# Substitutions in a nanobody against an Acidovorax surface-adhesin E family protein

The target, a surface-adhesin E family protein from Acidovorax, or possibly one domain of it: MWLTITGDPQSATTDTVEVDATSAMAFESMRMVKLRVNRARPRTGFDGNPYQSYYSTAIVDCTEQKAWHRTLSLFEMPLWRGKMRIADSTEGEGREVSFAEMASNPRDRLIKAACAIALRGS

The starting nanobody, numbered sequentially rather than by an antibody scheme: QVQLQESGGGLVQAGGSLRLSCAVSGILIRYYKLYWYRQAPGKQRELVAIILTDGDTFYADSAKGRFTISRDNTKNTVYLQMDNLKPEDTAVYYCNALRGSGNYWGQGTQVTVSS

The predicted pose of the binder on its target:
């Protein structure tokens, strides 16, 4: 179950961020969430290779309002299609979640959503 | 005592609209995060929409663009406007209010969408 933070998950040419509401985990003020991102245009990853979409498992600190990628699975094609590669992240601290050059950067909305999902029980 | 009572469900043809209401007593909804969930027969309950205390909203991708969550703090009522309904929207719909340890659920209202 994906919650839309921004964009259109059916459009290859729209910057899109979504968070998985069914796999979110909570511990104290921290959340572990799966997210997926589509970029409107191809980009260069921090590993020097092209990508246009990715999945991430991210850690969100709800007190400090910060988030980091724990793992990144990158695709050269939009909409999470084609070959996946795992990109090395910075050891120890992880890579901070950033949506640079998205119109209306959705970082704060992602954090709000992750912190809202992970606190509810049934 | 806290009560959440859903209403507004029923039978509707595909493409139609329904407006669900959740009347709340015993708490003031302005202080609560508010949610709509649904559960189809044989499936897990799934989140549909969230409205936060500051008015921000979030939607499942299956509902985005068709459903609108809202609240009226003076009537202490939560709403779900459902447009362009599809047979796969058939489910029991539940409202939920959450604040700290306070977690309250309604009894649900049935929505049935015929093709």
């Amino acid at each position: 179950m994906w919650l839309t933070i921004t964009g259109d998950p059916q459009s290859a040419t729209t910057d899109t961020v979504e968070v998985d509401a069914t796999s979110a985990m909570a511990f104290e003020s921290m959340r572990m969430v799966k997210l997926r991102v589509n970029r409107a245009r191809p980009r260069t990853g921090f590993d020097g290779n092209p990508y246009q979409s990715y999945y991430s498992t991210a850690i969100v600190d709800c007190t400090e309002q910060k988030a980091w990628h724990r793992t990144l699975s990158l695709f050269e094609m939009p909409l999470w299609r084609g070959k996946m590669r795992i990109a090395d992240s910075t050891e120890g601290e992880g890579r901070e979640v950033s949506f640079a050059e998205m119109a209306s950067n959705p970082r704060d909305r992602l954090i709000k959503a992750a912190c809202a999902i992970a606190l509810r029980g049934s | 005592q806290v009560q959440l009572q859903e209403s507004g469900g029923g039978l509707v043809q595909a493409g139609g609209s329904l407006r669900l209401s959740c009347a709340v007593s015993g708490i003031l909804i302005r202080y609560y995060k508010l949610y709509w969930y649904r559960q189809a027969p044989g499936k897990q309950r799934e989140l549909v929409a969230i409205i936060l205390t500051d008015g921000d909203t979030f939607y499942a991708d299956s509902a985005k663009g068709r459903f609108t969550i809202s609240r009226d703090n003076t009537k202490n009522t939560v709403y779900l406007q459902m447009d362009n309904l599809k047979p796969e929207d058939t489910a029991v719909y539940y409202c939920n209010a959450l604040r700290g340890s306070g977690n309250y659920w309604g009894q649900g209202t049935q929505v049935t969408v015929s093709s």

Every structure and every statement about binding here is a computed prediction, not a measurement.

Round 1. D54→W + N103→K makes the modelled interaction much weaker, and the starting design remains the parent. Binder D54, in CDR2, forms a salt bridge with target K112 that tryptophan cannot make, while binder N103, in CDR3, has no steady contact. The variant cannot be placed reliably on the target. The lost charge pair is a plausible cause, but the two substitutions are not separated.

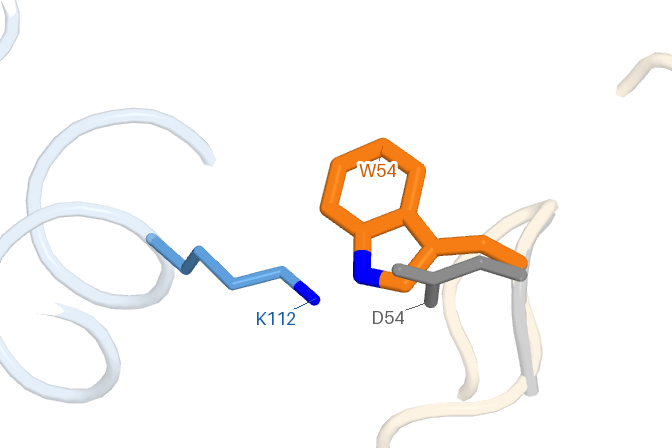
D54→W near target K112, overlaid on the parent's pose, with the old side chain gray, the new one orange and target residues blue. These views use one predicted model apiece and draw its polar contacts as dashes; the text goes by what most predictions agree on, which may be fewer bonds.

Round 2. With L52→R alone, the modelled interaction becomes far weaker. The parent's leucine, in CDR2, rests against target K112, a helix residue whose long hydrocarbon stem suits a nonpolar neighbor. Arginine leaves no dependable binding geometry, perhaps because it brings extra length and a positive charge close to that lysine.

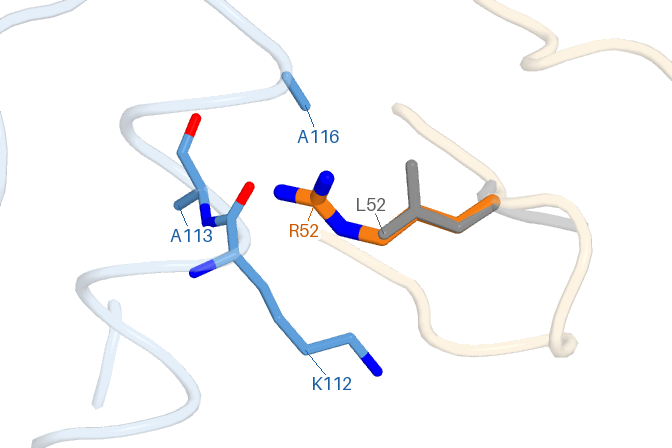
L52→R on the parent's pose, with target K112, A113 and A116.

Round 3. Y35→F + L52→N + T57→V greatly weakens the modelled interaction. Phenylalanine lacks the hydroxyl with which binder Y35 hydrogen-bonds to the backbone of target A116, and asparagine puts a polar group where leucine meets target K112. Binder T57 bonds to target R109 through its backbone, which valine could in principle still do. Without a trustworthy pose, the individual effects stay unknown.

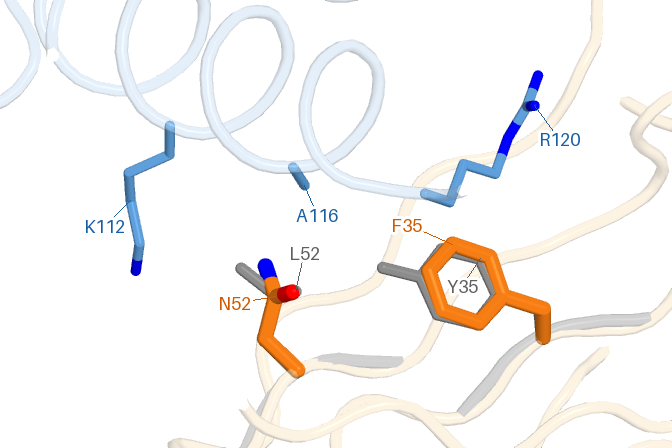
Y35→F + L52→N on the parent's pose, with target K112, A116 and R120.

Round 4. N103→F leaves the modelled interaction about unchanged and is not kept. Where asparagine has no steady partner, the new ring only grazes A118 in a target loop. So light a touch apparently buries too little nonpolar surface to matter.

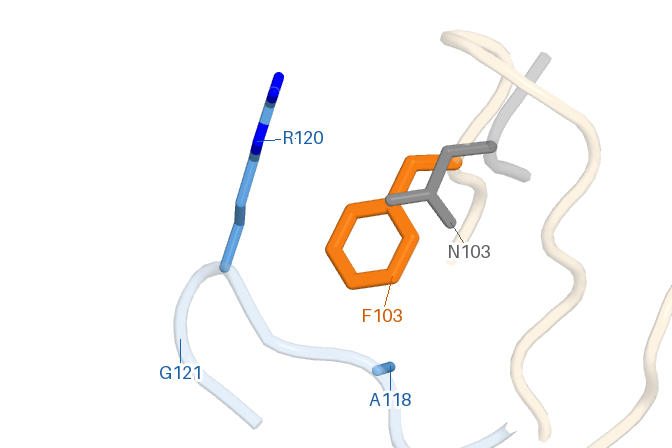
N103→F with target A118, R120 and G121.

Round 5. The modelled interaction gets stronger with D56→E + L98→R, and this variant becomes the parent. Binder D56 lies against target K112 and pairs with its charge. Glutamate, one carbon longer, lies against target R109 and forms salt bridges with both R109 and K112. Meanwhile binder F58 stops packing against K112, and binder position 98 goes from no steady contact to brushing target A118. The acid's longer reach is the likelier source of the gain, although it is not tested alone.

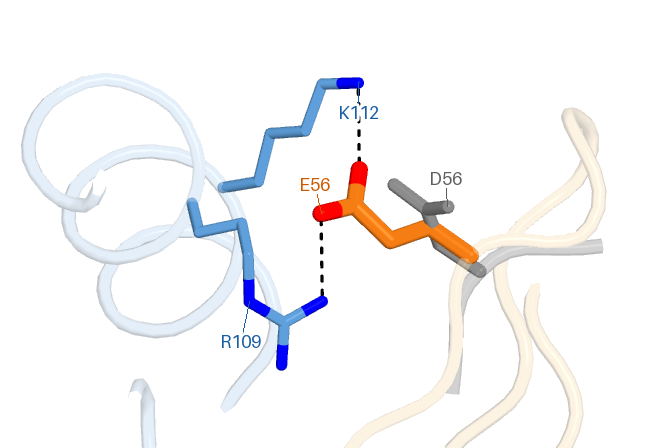
D56→E with target R109 and K112.

Round 6. F58→D makes the modelled interaction much weaker than the new parent's. Binder F58 nestles against L3 and I5 on a target strand and R109 and A113 on a target helix. With aspartate, no convincing complex emerges. A small charged group probably leaves this largely nonpolar site unfilled and is costly to remove from water, even with an arginine nearby.

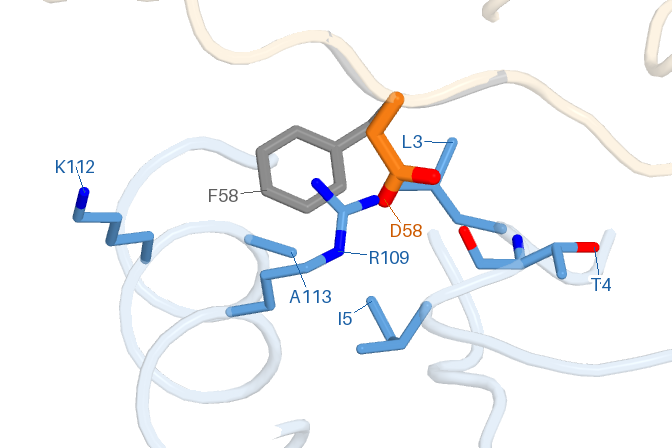
F58→D on the parent's pose, with target L3, I5, R109 and A113.

Round 7. Under D54→P + F58→W, the modelled interaction weakens sharply. Proline gives up the salt bridge to target K112 and constrains the CDR2 backbone. Tryptophan stays aromatic but may be too large for the space that phenylalanine fills between the target's strand and helix. The variant's placement is uncertain, and either substitution could be responsible.

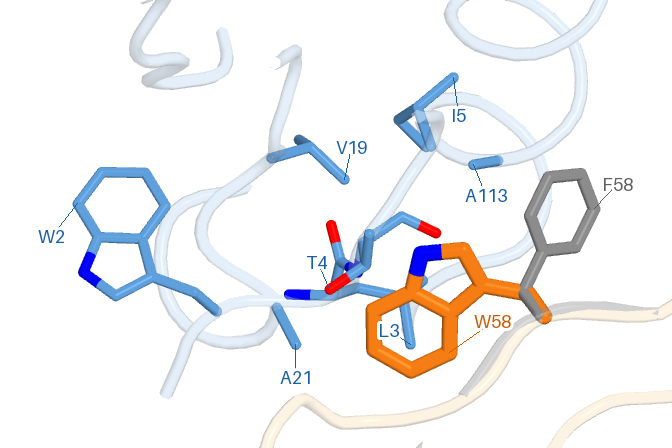
F58→W on the parent's pose, with target residues including L3, I5, V19 and A113.

Round 8. E56→V yields a far weaker modelled interaction. Short, uncharged valine cannot replace the glutamate's salt bridges to target R109 and K112, and the binder no longer settles into a reliable position. Because this substitution stands alone, it supports the inference that these basic residues need an acidic partner here.

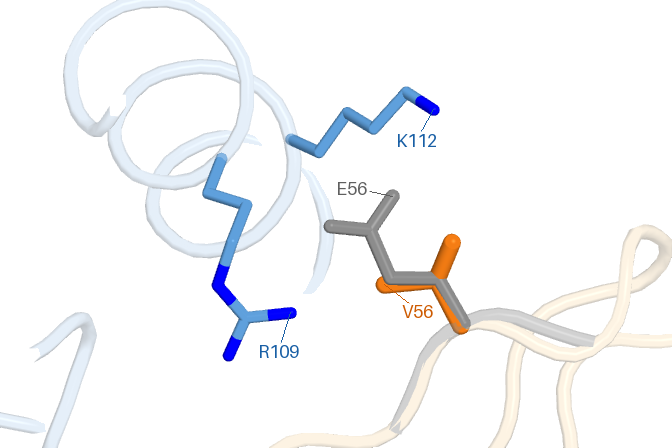
E56→V on the parent's pose, with target R109 and K112.

Round 9. Y35→P + T57→S + F58→Y leaves the modelled interaction much weaker. Proline removes the hydrogen bond to target A116 and may distort the binder's fold, while tyrosine adds a hydroxyl near nonpolar target L3 and I5. Serine could retain the backbone bond to target R109, but there is no dependable structure in which to check these ideas.

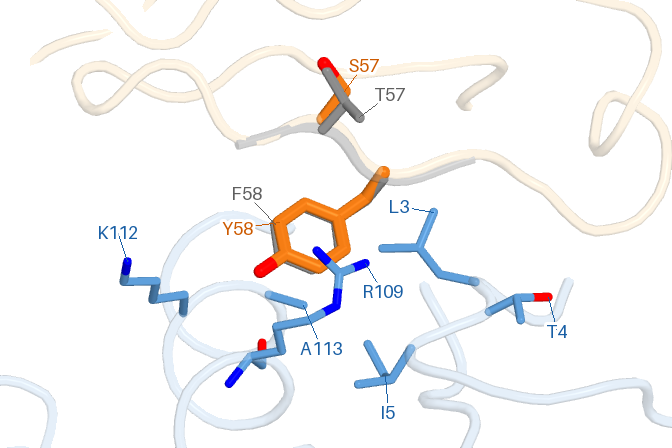
T57→S + F58→Y on the parent's pose, with target L3, I5, R109 and A113.

Round 10. A large weakening of the modelled interaction follows Y35→L + D54→K + F58→W. Leucine has no hydroxyl for target A116, lysine sets a like charge beside target K112, and tryptophan may crowd the phenylalanine's site. Any of these could explain why no clear binding mode is found.

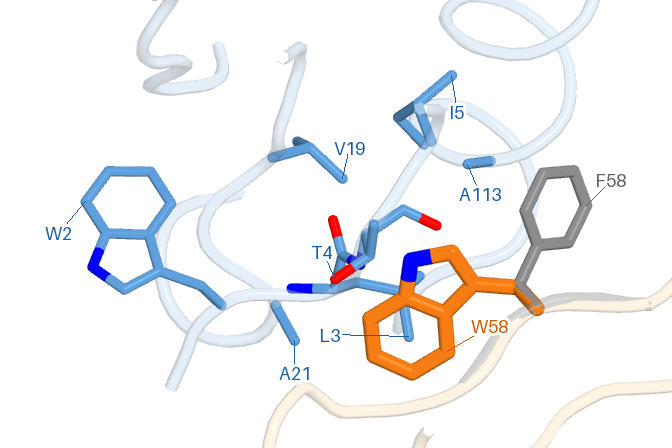
F58→W on the parent's pose, with target residues including W2, L3, I5 and A113.

Round 11. Y31→G strengthens the modelled interaction and joins E56 and R98 in the parent. Neither tyrosine nor glycine at this CDR1 position touches the target steadily, so the contacts do not explain the gain. An indirect effect on the loop's shape is possible.

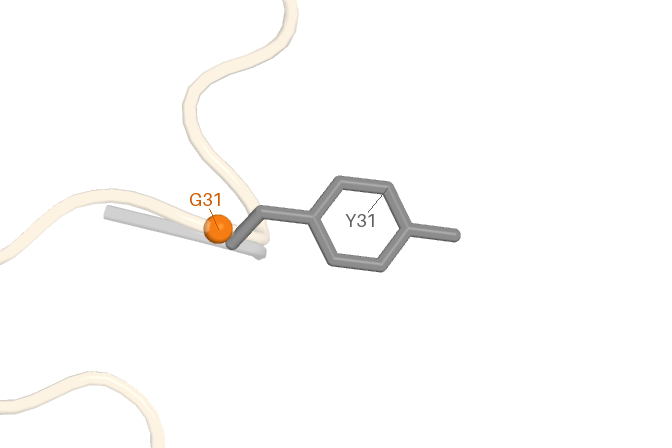
Y31→G, with no target residue close enough to be drawn.

Round 12. With L52→Y + D54→M + Y59→K, the modelled interaction is far weaker. Two partners of target K112 change together, as leucine becomes a bulky ring and aspartate becomes uncharged. Binder Y59 bonds backbone to backbone with target T4, which does not strictly require tyrosine. Disruption around K112 is a reasonable guess, though the variant has no reliable pose to confirm it.

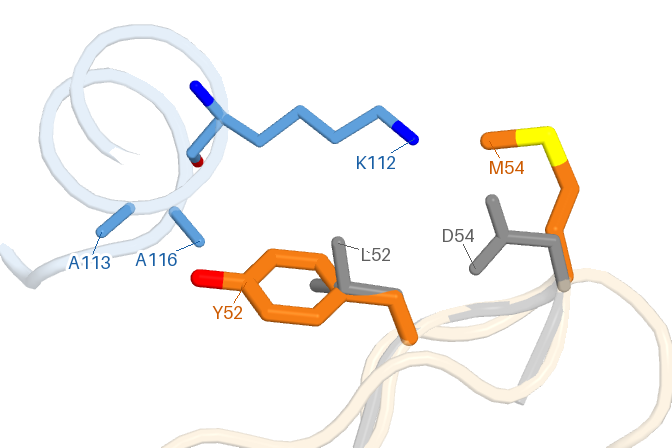
L52→Y + D54→M on the parent's pose, with target K112, A113 and A116.

Round 13. Y35→F + L52→V weakens the modelled interaction by a wide margin. Binder F35 rests on target A116 without the tyrosine's hydrogen bond, and the shorter V52 loses the packing against target K112 and only skims A116. New packing appears between binder K33 and target A116, and between binder E56 and target K112, but evidently does not compensate. Even conservative substitutions can be costly together, here probably because a hydroxyl and a little reach are lost.

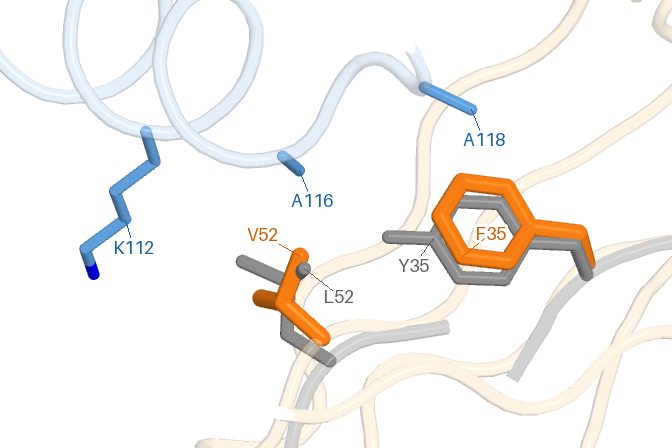
Y35→F + L52→V with target K112, A116 and A118.

Round 14. L28→T + T57→S + N103→S gives a stronger modelled interaction, and all three pass into the parent. Binder S57 keeps the threonine's backbone hydrogen bond to target R109, while binder positions 28 and 103 have no steady contact before or after. These contacts offer no explanation, and no single substitution can take the credit.

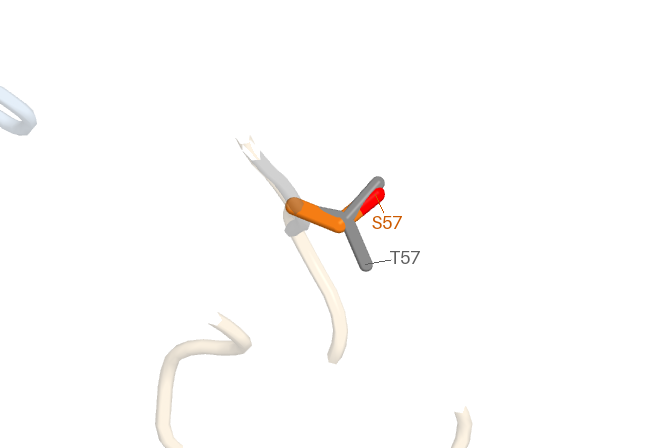
T57→S, with no target residue close enough to be drawn.

Round 15. The modelled interaction becomes much weaker with L52→T + F58→M + Y59→R. Threonine offers target K112 less nonpolar surface than leucine, and flexible methionine lacks the flat ring that meets target L3, I5, R109 and A113. Arginine could keep the backbone bond to target T4 but adds positive charge. The complex is too uncertain to rank these effects.

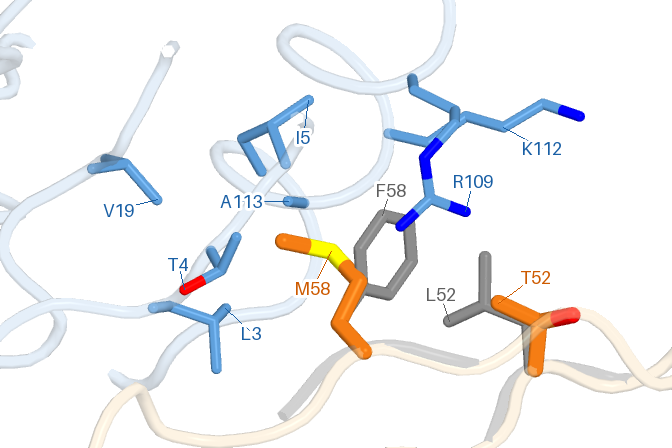
L52→T + F58→M on the parent's pose, with target L3, I5, R109, K112 and A113.

Round 16. F58→I by itself makes the modelled interaction far weaker. Isoleucine is nonpolar, like the ring it replaces against target L3, I5, R109 and A113, yet no well-defined complex results. Read alongside round 6, this suggests that hydrophobicity is not enough and that the site also selects for size and flat shape.

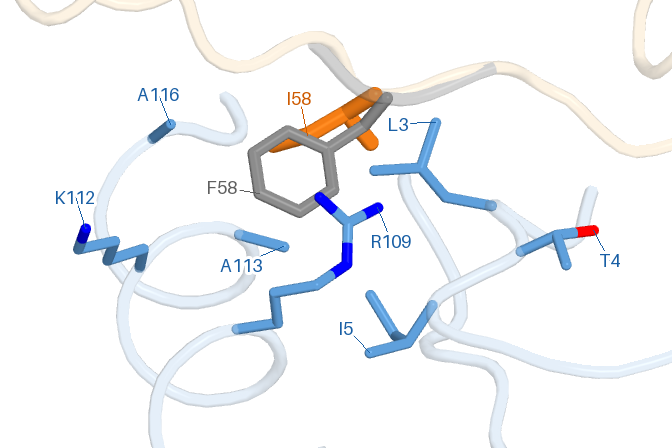
F58→I on the parent's pose, with target L3, I5, R109 and A113.

Round 17. Y35→N + S57→R + F58→S greatly weakens the modelled interaction. Asparagine is probably too short to reach the backbone of target A116, arginine brings a positive charge to the position that bonds with target R109, and serine removes the ring between the target's strand and helix. No credible pose remains, and the three effects cannot be untangled.

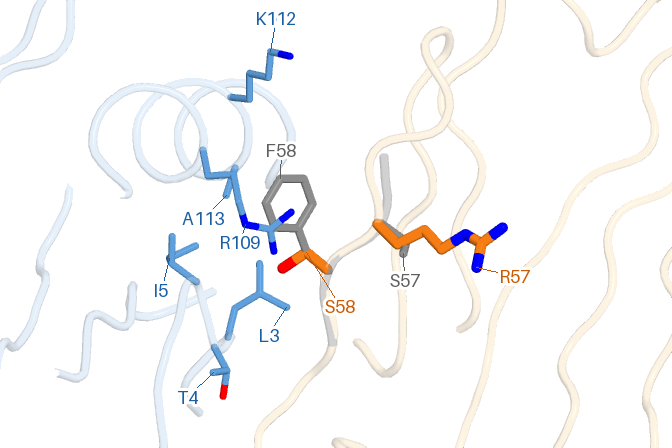
S57→R + F58→S on the parent's pose, with target L3, I5, R109 and A113.

Round 18. I50→W + D54→R + F58→Y produces a much weaker modelled interaction, so the parent stands. Binder I50 sits against target A116, where tryptophan may be too bulky. Arginine reverses the charge facing target K112, and tyrosine adds a polar tip to the ring at 58. The variant has no secure placement, so each explanation remains tentative.

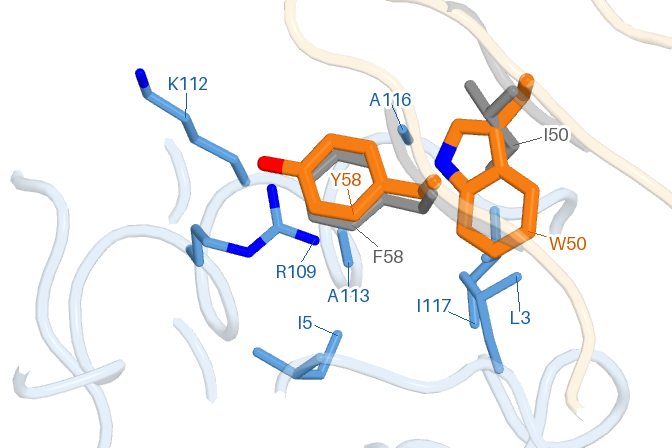
I50→W + F58→Y on the parent's pose, with target L3, I5, R109, A113 and A116.

The best design is the parent from round 14, carrying L28→T + Y31→G + D56→E + T57→S + L98→R + N103→S. Its modelled interaction is far stronger than the starting design's, and its interface is predicted with confidence.

Its sequence: QVQLQESGGGLVQAGGSLRLSCAVSGITIRGYKLYWYRQAPGKQRELVAIILTDGESFYADSAKGRFTISRDNTKNTVYLQMDNLKPEDTAVYYCNARRGSGSYWGQGTQVTVSS

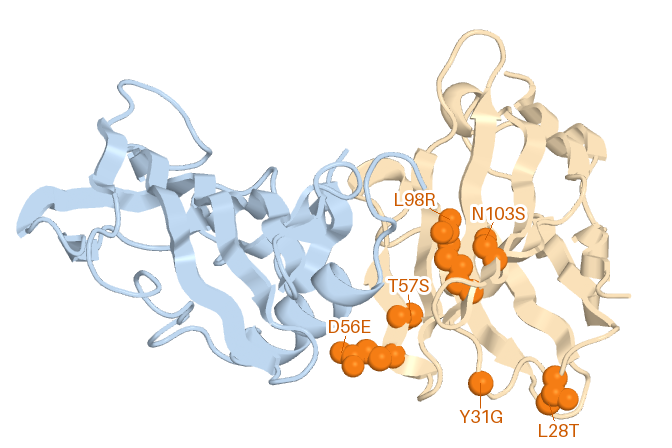
The whole final complex, with the target pale blue, the binder pale orange and the side chains that differ from the start as orange spheres.

The predictions favor a binder whose CDR2 spans the target's N-terminal strand and the helix bearing R109 to A116. At binder position 58 they favor phenylalanine: aspartate and isoleucine each fail alone, and every combination that replaces it fails too. Target R109 and K112 call for acidic partners, with glutamate at binder position 56 reaching both and aspartate at 54 pairing with K112. Binder L52 supplies nonpolar packing against K112, while binder I50 and the Y35 hydroxyl engage target A116. The case for positions 35, 50 and 54 is less direct, since they change only in combinations.

Backbone hydrogen bonds link binder S57, Y59 and D61 to target R109, T4 and W2, respectively, and a small serine or threonine suits position 57. In the binder's framework, D61 also forms a salt bridge with target R36, and K64 leans on target T4, though neither is tested by substitution.

The predictions disfavor positive charge facing target R109 and K112, loss of the nearby acids, and reshaping of the side chains at binder positions 35, 52 and 58. The predicted gains come from variants that preserve this core chemistry while making mild changes at 56 and 57 or altering CDR1 and CDR3 positions that have little or no contact with the target.